The target is a CarD family transcriptional regulator from an Acidobacteriota bacterium; proteins of this family bind RNA polymerase. The binder is a minibinder of 64 residues. Nothing here was measured in a laboratory: the structures and the verdict on every mutation came from a structure prediction model's own scoring of the interface.

Target sequence: MSFRGKLRELIVALEFKKGDKIIYPNHGIGIIQDVITTTIAGMKQSLYRMHIYSNESTVMVPVGNIGEVGLRPIASKKEVDKLFRFLRDGSIDTYGDWKGRYQENSEKMRTGSITQVASVYKNLMLLSEHKPLSYRERKMLDRARYLIVSEVALVVDSTEEAAEKKLDRAVKISIKSALASSA

Starting design: MTEEELIKLVIEIAYKFLKEKGIPINKYLPIEINEDKESGKATVKFFAPKDKLIGSFIINLKKQ

This is the structural model for those sequences.
């Protein structure tokens, strides 16, 4: 017996429920408030309704589209440990021209991946050692910091201040290593 | 207007917009609602994948 079509239908099943905390890409922590079922064009449709803390917005995402949107659960403690190993690593992605770099970083920010957001943060922190960031780069850096700090603080049950200090210490190690290698 | 009534209205408008624009119904779109408490208005935004804004409208929440 094959596991083909049945497996695909199970993937569409509800992944989240009321009260679940989630990450909405580029915006951060939210909470599932309800699952709404309605009829549109004679078809039954289900949507997650969620509150996003960063801008106090209400967002509705169709159940069948959470993967394309990039909606995900809060990271585990193990994933945070892996994140901090990555943050301390001296290897930092860099690119030669501003436009290509900004576009690449923007795409990473939209993935919803905490490691991709951390890659952007490291890149912009290293860039700031050589020249002032543009307005858009500064805003992206601030958003990346917010996304990392808020999720880390939640996962480890700490203040955002403590999480921010831990982030800064880790990235300083990475930048020192990167600058030493390029000298 | 109750929150439930607002949600139903927003969903109806969003999906009617998708139909009028010929956007496939299986390409579900995130719908974002932002309330401005000072003005009493809610801004509703529809997005395509990768955070691309494709439409918006405003609902006046101030009633009575």
């Amino acid at each position: 017996m094959s596991f083909r079509g049945k497996l695909r239908e199970l993937i569409v099943a509800l992944e989240f429920k009321k009260g679940d905390k989630i990450i909405y890409p580029n915006h951060g922590i939210g909470i599932i408030q309800d699952v709404i079922t309605t009829t549109i064009a004679g078809m039954k449709q289900s949507l997650y309704r969620m509150h996003i803390y960063s801008n106090e917005s209400t967002v509705m995402v169709p159940v069948g589209n959470i993967g394309e949107v990039g909606l995900r659960p809060i990271a585990s403690k193990k994933e945070v440990d892996k994140l901090f190993r990555f943050l301390r690593d001296g290897s930092i992605d860099t690119y030669g021209d501003w436009k290509g770099r900004y576009q690449e970083n923007s795409e990473k920010m939209r993935t919803g991946s905490i490691t991709q957001v951390a890659s952007v943060y490291k890149n912009l922190m290293l860039l700031s050692e050589h020249k002032p960031l543009s307005y858009r780069e500064r805003k992206m850096l601030d958003r990346a910091r917010y996304l990392i700090v808020s999720e880390v603080a939640l996962v480890v049950d700490s203040t955002e201040e403590a999480a921010e200090k831990k982030l800064d210490r880790a990235v300083k190690i990475s930048i020192k290593s990167a600058l030493a290698s390029s000298a | 207007m109750t929150e439930e009534e607002l949600i139903k209205l927003v969903i109806e408008i969003a999906y009617k917009f998708l139909k009028e624009k010929g956007i496939p119904i299986n390409k579900y779109l995130p719908i974002e609602i932002n309330e401005d408490k000072e003005s009493g208005k809610a801004t509703v935004k529809f997005f395509a994948p990768k955070d691309k804004l494709i439409g918006s409208f405003i609902i006046n929440l101030k009633k009575q």

The starting design laid one helix and one strand against the target. From the helix, Ile7, Val10 and Ile11 reached the target's Met60, Ile11 also met Thr38 and Ile40, and Tyr15 sat against Ile40. Near the helix's start, Glu3 formed a salt bridge with the target's Arg49. The binder's first strand paired with a target strand through backbone hydrogen bonds, Ile31 to Met60 and Ile33 to Thr58, while Glu32 hydrogen-bonded to Asn55. At the edges, Pro30 touched the target's Val69, Pro49 touched Glu68, and Asp51 lay against Arg110.

## K27R and E32L

Next to the best design so far, here the starting design, the K27R, E32L design was predicted to bind the target worse. Lys27, in the loop before the strand, had only grazed the target's Glu68; Arg27 formed a salt bridge with it. On the strand, Glu32 had hydrogen-bonded to the target's Asn55 and rested on Val59. Leu32 kept Val59 and added Ser57, but could not make the hydrogen bond. That lost polar link may have outweighed the new salt bridge. The starting design was kept.

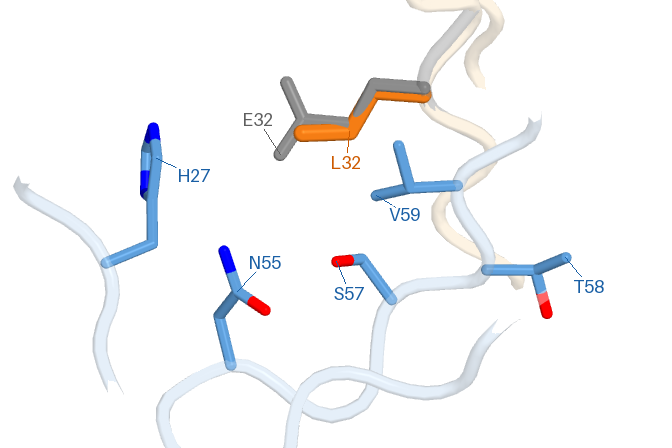
The E32L mutation, with the old side chain in gray, the new one in orange, and the target's His27, Asn55, Ser57, Thr58 and Val59 in blue. The close-ups each come from a single predicted structure, whose polar contacts are dashed; the text counts only contacts that most of the models share.

## I7L and I31H

I7L, I31H: probably a much worse binder than the best design so far, by the model's reckoning. Ile7, on the helix, had touched the target's Arg49 and Met60. Ile31, on the strand, had covered Met60 while its backbone bonded to the same residue. The model could not place the changed design with any confidence, so there were no new contacts to compare. Histidine is more polar than isoleucine and may have suited Met60 poorly, though the two mutations were not separated. The starting design stayed in place.

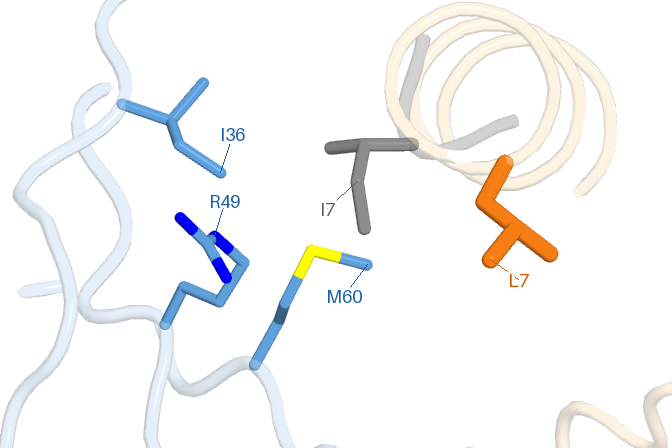
The I7L mutation laid onto the earlier design's pose, near the target's Ile36, Arg49 and Met60.

## I7S and K8L

The I7S, K8L design was predicted to show far stronger binding than the best design so far. Ser7 kept contact with the target's Met60 but gave up Arg49. Lys8, the next residue on the helix, had no steady partner on the target; Leu8 came loosely near Ile36 and Thr38. The unchanged Ile11 also gained contact with Leu47. A plausible reason is that a greasy side chain suits the ground beside Ile36 better than a charged lysine. Both mutations were carried forward.

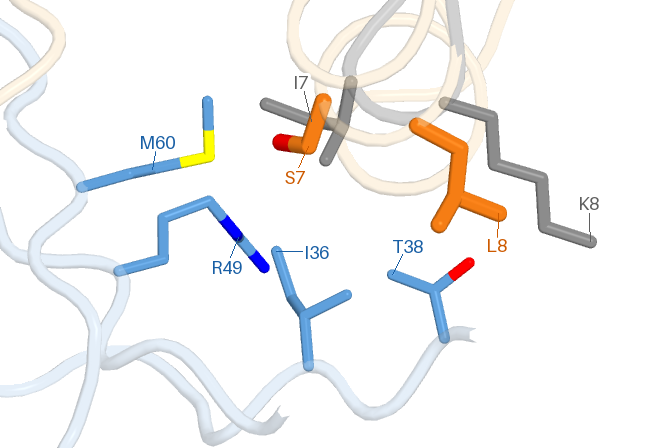
The I7S and K8L mutations, with the target's Ile36, Thr38, Arg49 and Met60.

## N26I and L29A

The N26I, L29A design was likely a looser binder than the best design so far, according to the prediction. Asn26, in the loop, had sat lightly near the target's Gln45, Pro62 and Asn65; with Ile26, the backbone there hydrogen-bonded to Asn65. Leu29, at the start of the strand, had brushed Met60, Val61, Pro62 and Asn65, and Ala29 settled against Pro62. These contacts looked no poorer than before, so they do not explain the result. The best design so far was unchanged.

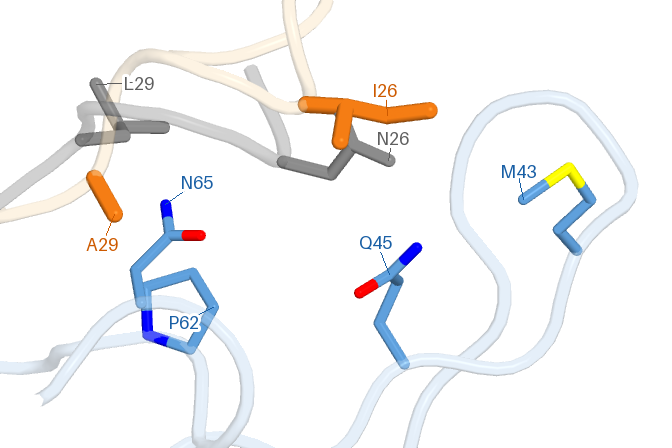
The L29A and N26I mutations, with the target's Met43, Gln45, Pro62 and Asn65.

## L8W and I11G

Next to the best design so far, the L8W, I11G design was predicted to bind the target far worse. Leu8 had lain loosely by the target's Ile36 and Thr38, and Ile11 had pressed against Leu47 and Met60. Again the model offered no trustworthy placement. Glycine has no side chain to fill the space Ile11 occupied, which may have mattered, but the bulky Trp8 arrived at the same time. Neither mutation was kept.

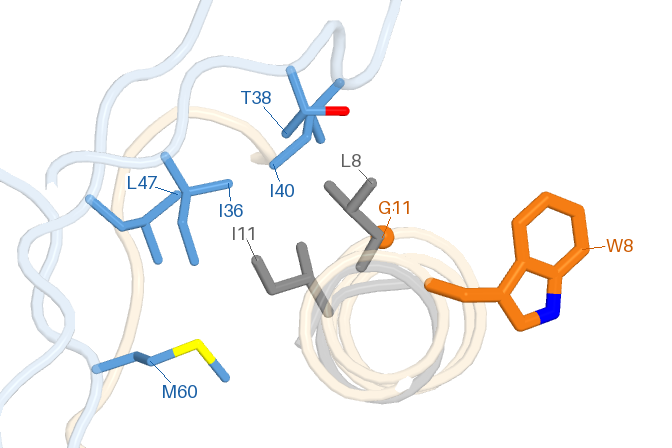
The I11G and L8W mutations laid onto the earlier design's pose, with the target's Ile36, Thr38, Ile40, Leu47 and Met60.

## L8Y and I11V

L8Y, I11V: probably a worse binder than the best design so far, the model suggested. Yet Tyr8 made firmer contact with the target's Ile36 and Thr38 than Leu8 had, and Val11 still met Leu47 and Met60. The one recorded loss was distant, where the binder's Lys50 no longer touched the target's Arg110. The contacts near the mutations therefore leave the result unexplained. The best design so far kept Leu8 and Ile11.

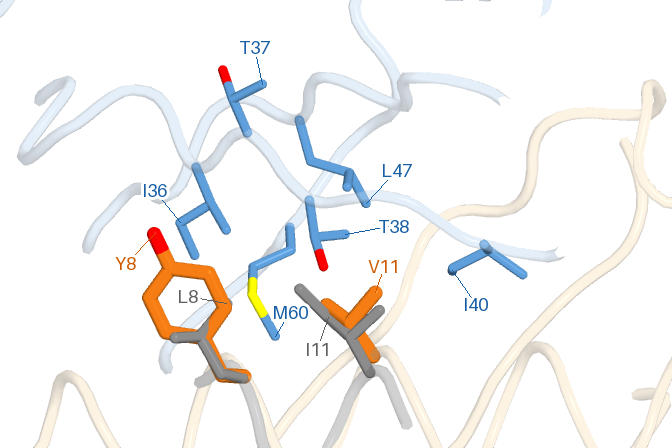
The I11V and L8Y mutations, with the target's Ile36, Thr37, Thr38, Ile40, Leu47 and Met60.

## L8R and I31V

The L8R, I31V design was predicted to show far weaker binding than the best design so far. Arg8's side chain hydrogen-bonded to the backbone of the target's Thr37. Val31 kept its backbone bond to Met60 but lost the side-chain contact. Nearby, Glu32 left the target's Tyr24, hydrogen-bonded to Asn55 and touched Ser57, while Tyr28 met Pro62. One possible reason is that a charged arginine sits less comfortably than leucine near Ile36. The mutations were dropped.

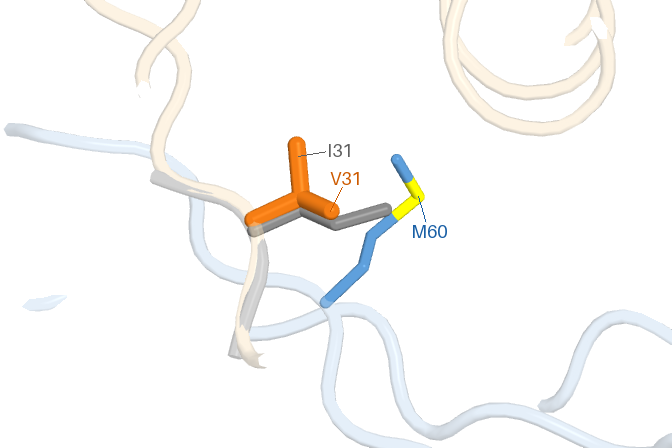
The I31V mutation, with the target's Met60.

## L29R and E32P

The L29R, E32P design was likely a much looser binder than the best design so far, on the model's estimate. Leu29 had rested lightly near the target's Met60, Val61, Pro62 and Asn65. Glu32 had hydrogen-bonded to Tyr24 and covered Val59. The model had no confident placement for the new side chains. Proline has no polar side-chain group to replace glutamate's hydrogen bond, which may be part of the answer, though Arg29 could also have contributed. The best design so far stood.

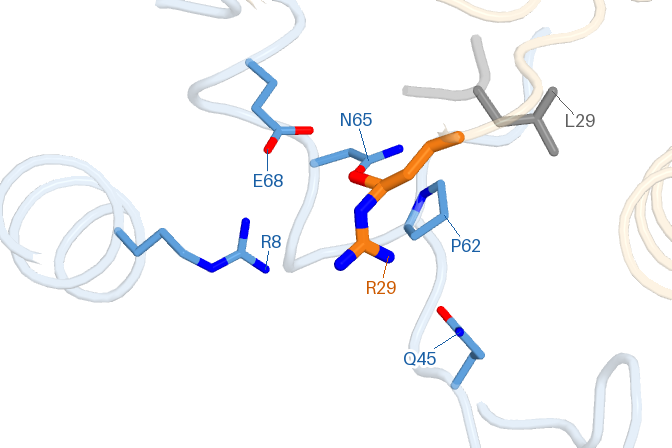
The L29R mutation, with the target's Arg8, Gln45, Pro62, Asn65 and Glu68.

## K27Y and I31V

Next to the best design so far, the K27Y, I31V design was predicted to bind the target far worse. The backbone at Lys27 had hydrogen-bonded to the target's Asn65, while Tyr27 had no steady contact. Val31 this time kept both its backbone bond and its side-chain contact with Met60. Glu32 again moved from Tyr24 to Asn55 and Ser57, and Tyr28 again met Pro62. The lost bond to Asn65 may have contributed. Neither mutation went forward.

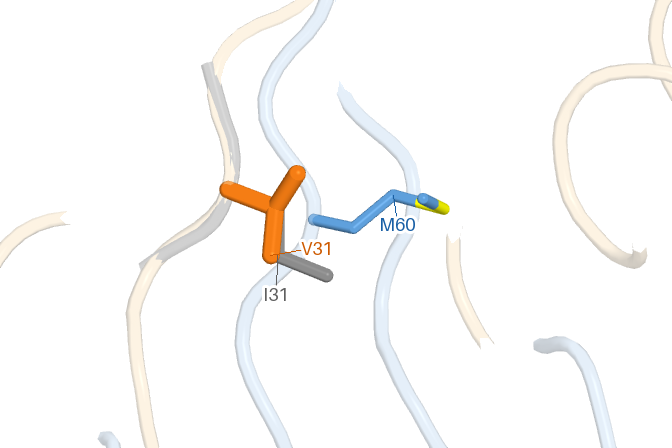
The I31V mutation, with the target's Met60.

## Y28L and K41I

Y28L, K41I: probably a better binder than the best design so far, by prediction. Tyr28, in the loop, had only skimmed the target's Asn65; at Leu28 the backbone hydrogen-bonded to it. Residue 41, on the second strand, had no steady target contact before or after. Leu29 gained contact with the target's Val69, while Pro30 lost it and Lys50 lost Arg110. The new bond may have helped, but K41I was never tested apart. Both mutations were carried forward.

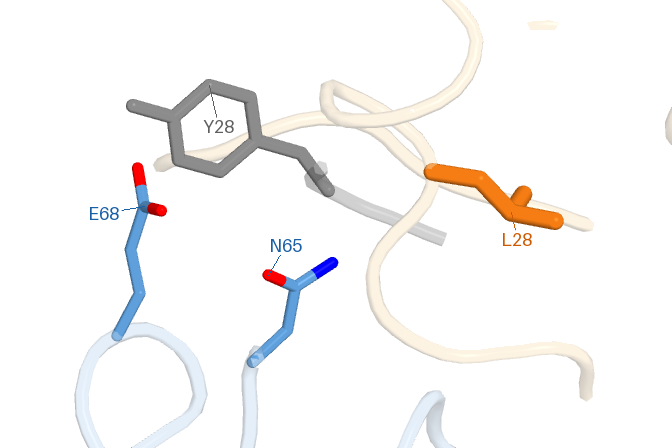
The Y28L mutation, with the target's Asn65 and Glu68.

## Y15W and E32D

The Y15W, E32D design was predicted to show far weaker binding than the best design so far. Tyr15, on the helix, had touched the target's Ile40 and Gln45 and hydrogen-bonded to Gln45. Trp15 met Ile40 and Ala41 instead. Asp32 exchanged Glu32's hydrogen bond to Tyr24 for one to Ser57. Leu29 also lost Asn65 and Val69, despite small gains elsewhere. Tryptophan lacks tyrosine's hydroxyl, which may explain the lost link to Gln45. The best design so far kept both original residues.

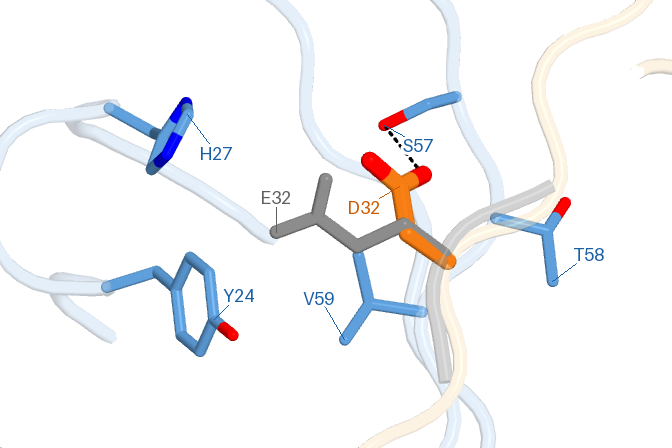
The E32D mutation, with the target's Tyr24, His27, Ser57, Thr58 and Val59.

## L29G and G40A

The L29G, G40A design was likely a much looser binder than the best design so far, the model indicated. Leu29 had been touching the target's Asn65, Glu68 and Val69, contacts that glycine has no side chain to make. Gly40, on the second strand, had no steady target contact. No reliable placement emerged, so the contacts cannot say which mutation did the harm. Both were set aside.

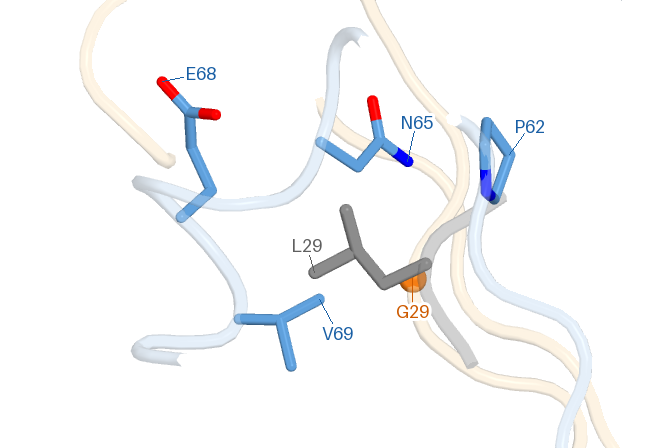
The L29G mutation, with the target's Pro62, Asn65, Glu68 and Val69.

## I11V and I33L

Next to the best design so far, the I11V, I33L design was predicted to bind the target about equally well. Val11 let go of the target's Ile36 but kept Leu47 and Met60. Leu33 preserved both the backbone bond and the contact with Thr58. Elsewhere, Glu12 gained a hydrogen bond to Thr38, while Glu3 lost its salt bridge with Arg49. Swapping one greasy side chain for a similar one probably changed little. The best design so far was retained.

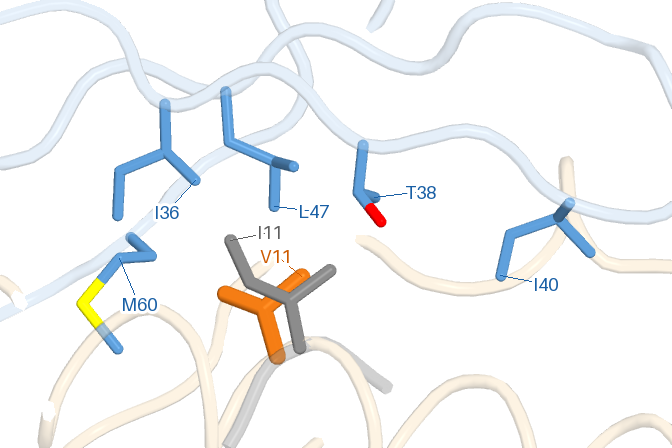
The I11V mutation, with the target's Ile36, Thr38, Ile40, Leu47 and Met60.

## E4D and L29G

E4D, L29G: probably a better binder than the best design so far, again only by prediction. Glu4, near the helix's start, had no steady partner; Asp4 formed a salt bridge with the target's Arg49, despite lying close to the target's Asp34, also negative. Gly29 kept only faint contacts, but its neighbors gained: Leu28 met Pro62, Pro30 met Val69, and Glu32 met Val59. The new salt bridge may have helped. L29G had fared badly beside G40A, so its effect seemed to depend on its company. Both mutations were carried forward.

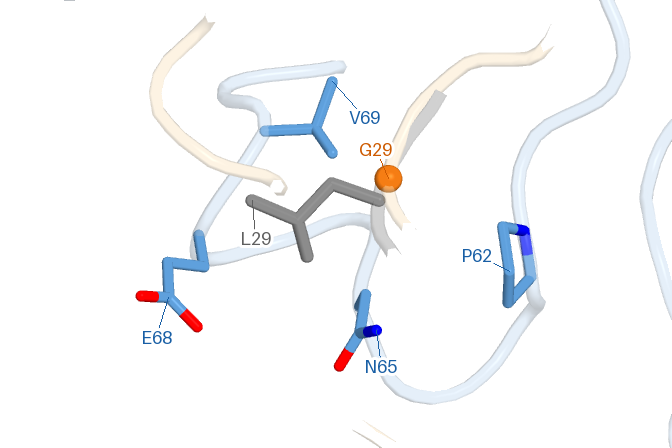
The L29G mutation, with the target's Pro62, Asn65, Glu68 and Val69.

## E3L and D51E

The E3L, D51E design was predicted to show binding about on par with the best design so far. Leu3 still touched the target's Arg49 but lost Glu3's salt bridge. Glu51, in the loop, kept Asp51's contact with Arg110. Asp4 still offered Arg49 a negative partner, which may be why losing Glu3 cost little. The best design so far remained as it was.

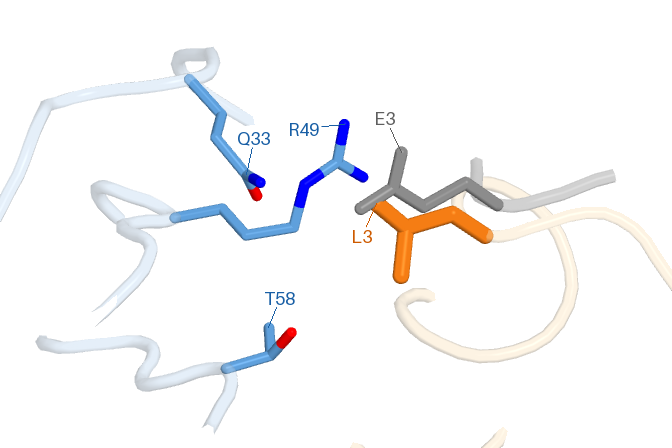
The E3L mutation, with the target's Gln33, Arg49 and Thr58.

## What this target wants from a binder

The overall best was the design carrying E4D, I7S, K8L, Y28L, L29G and K41I, predicted to bind far better than the starting design.

Final design: MTEDELSLLVIEIAYKFLKEKGIPINKLGPIEINEDKESGIATVKFFAPKDKLIGSFIINLKKQ

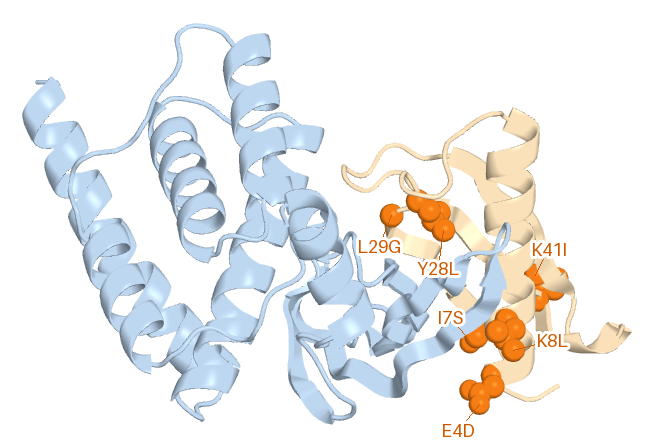
The whole final complex, with the target in pale blue, the binder in pale orange, and the side chains that differ from the start as orange spheres.

The predictions favored a greasy helix face against the target's Ile36, Leu47 and Met60. Position 8 did best with leucine; tryptophan, tyrosine and arginine all came out behind, though each had a partner mutation. Position 11 accepted isoleucine and perhaps valine, while glycine appeared only in a failed pair. Serine at position 7 belonged to the strongest single step. Tyr15 was worth keeping for its reach to Ile40 and Gln45.

On the strand, the predictions favored isoleucine at position 31 over Met60, and glutamate at position 32, where leucine, proline and aspartate all fell short in paired tests. Position 33 tolerated isoleucine or leucine. In the loop, Leu28 looked favorable beside Asn65 and Pro62, and Lys27 was safer left alone. Glycine at position 29 was acceptable in the right company.

Negative side chains suited the target's Arg49 and Arg110, with aspartate at position 4 the clearest example. What the predictions warned against was charge near Ile36, changes to Ile31 or Glu32, and judging a mutation by its contact count alone.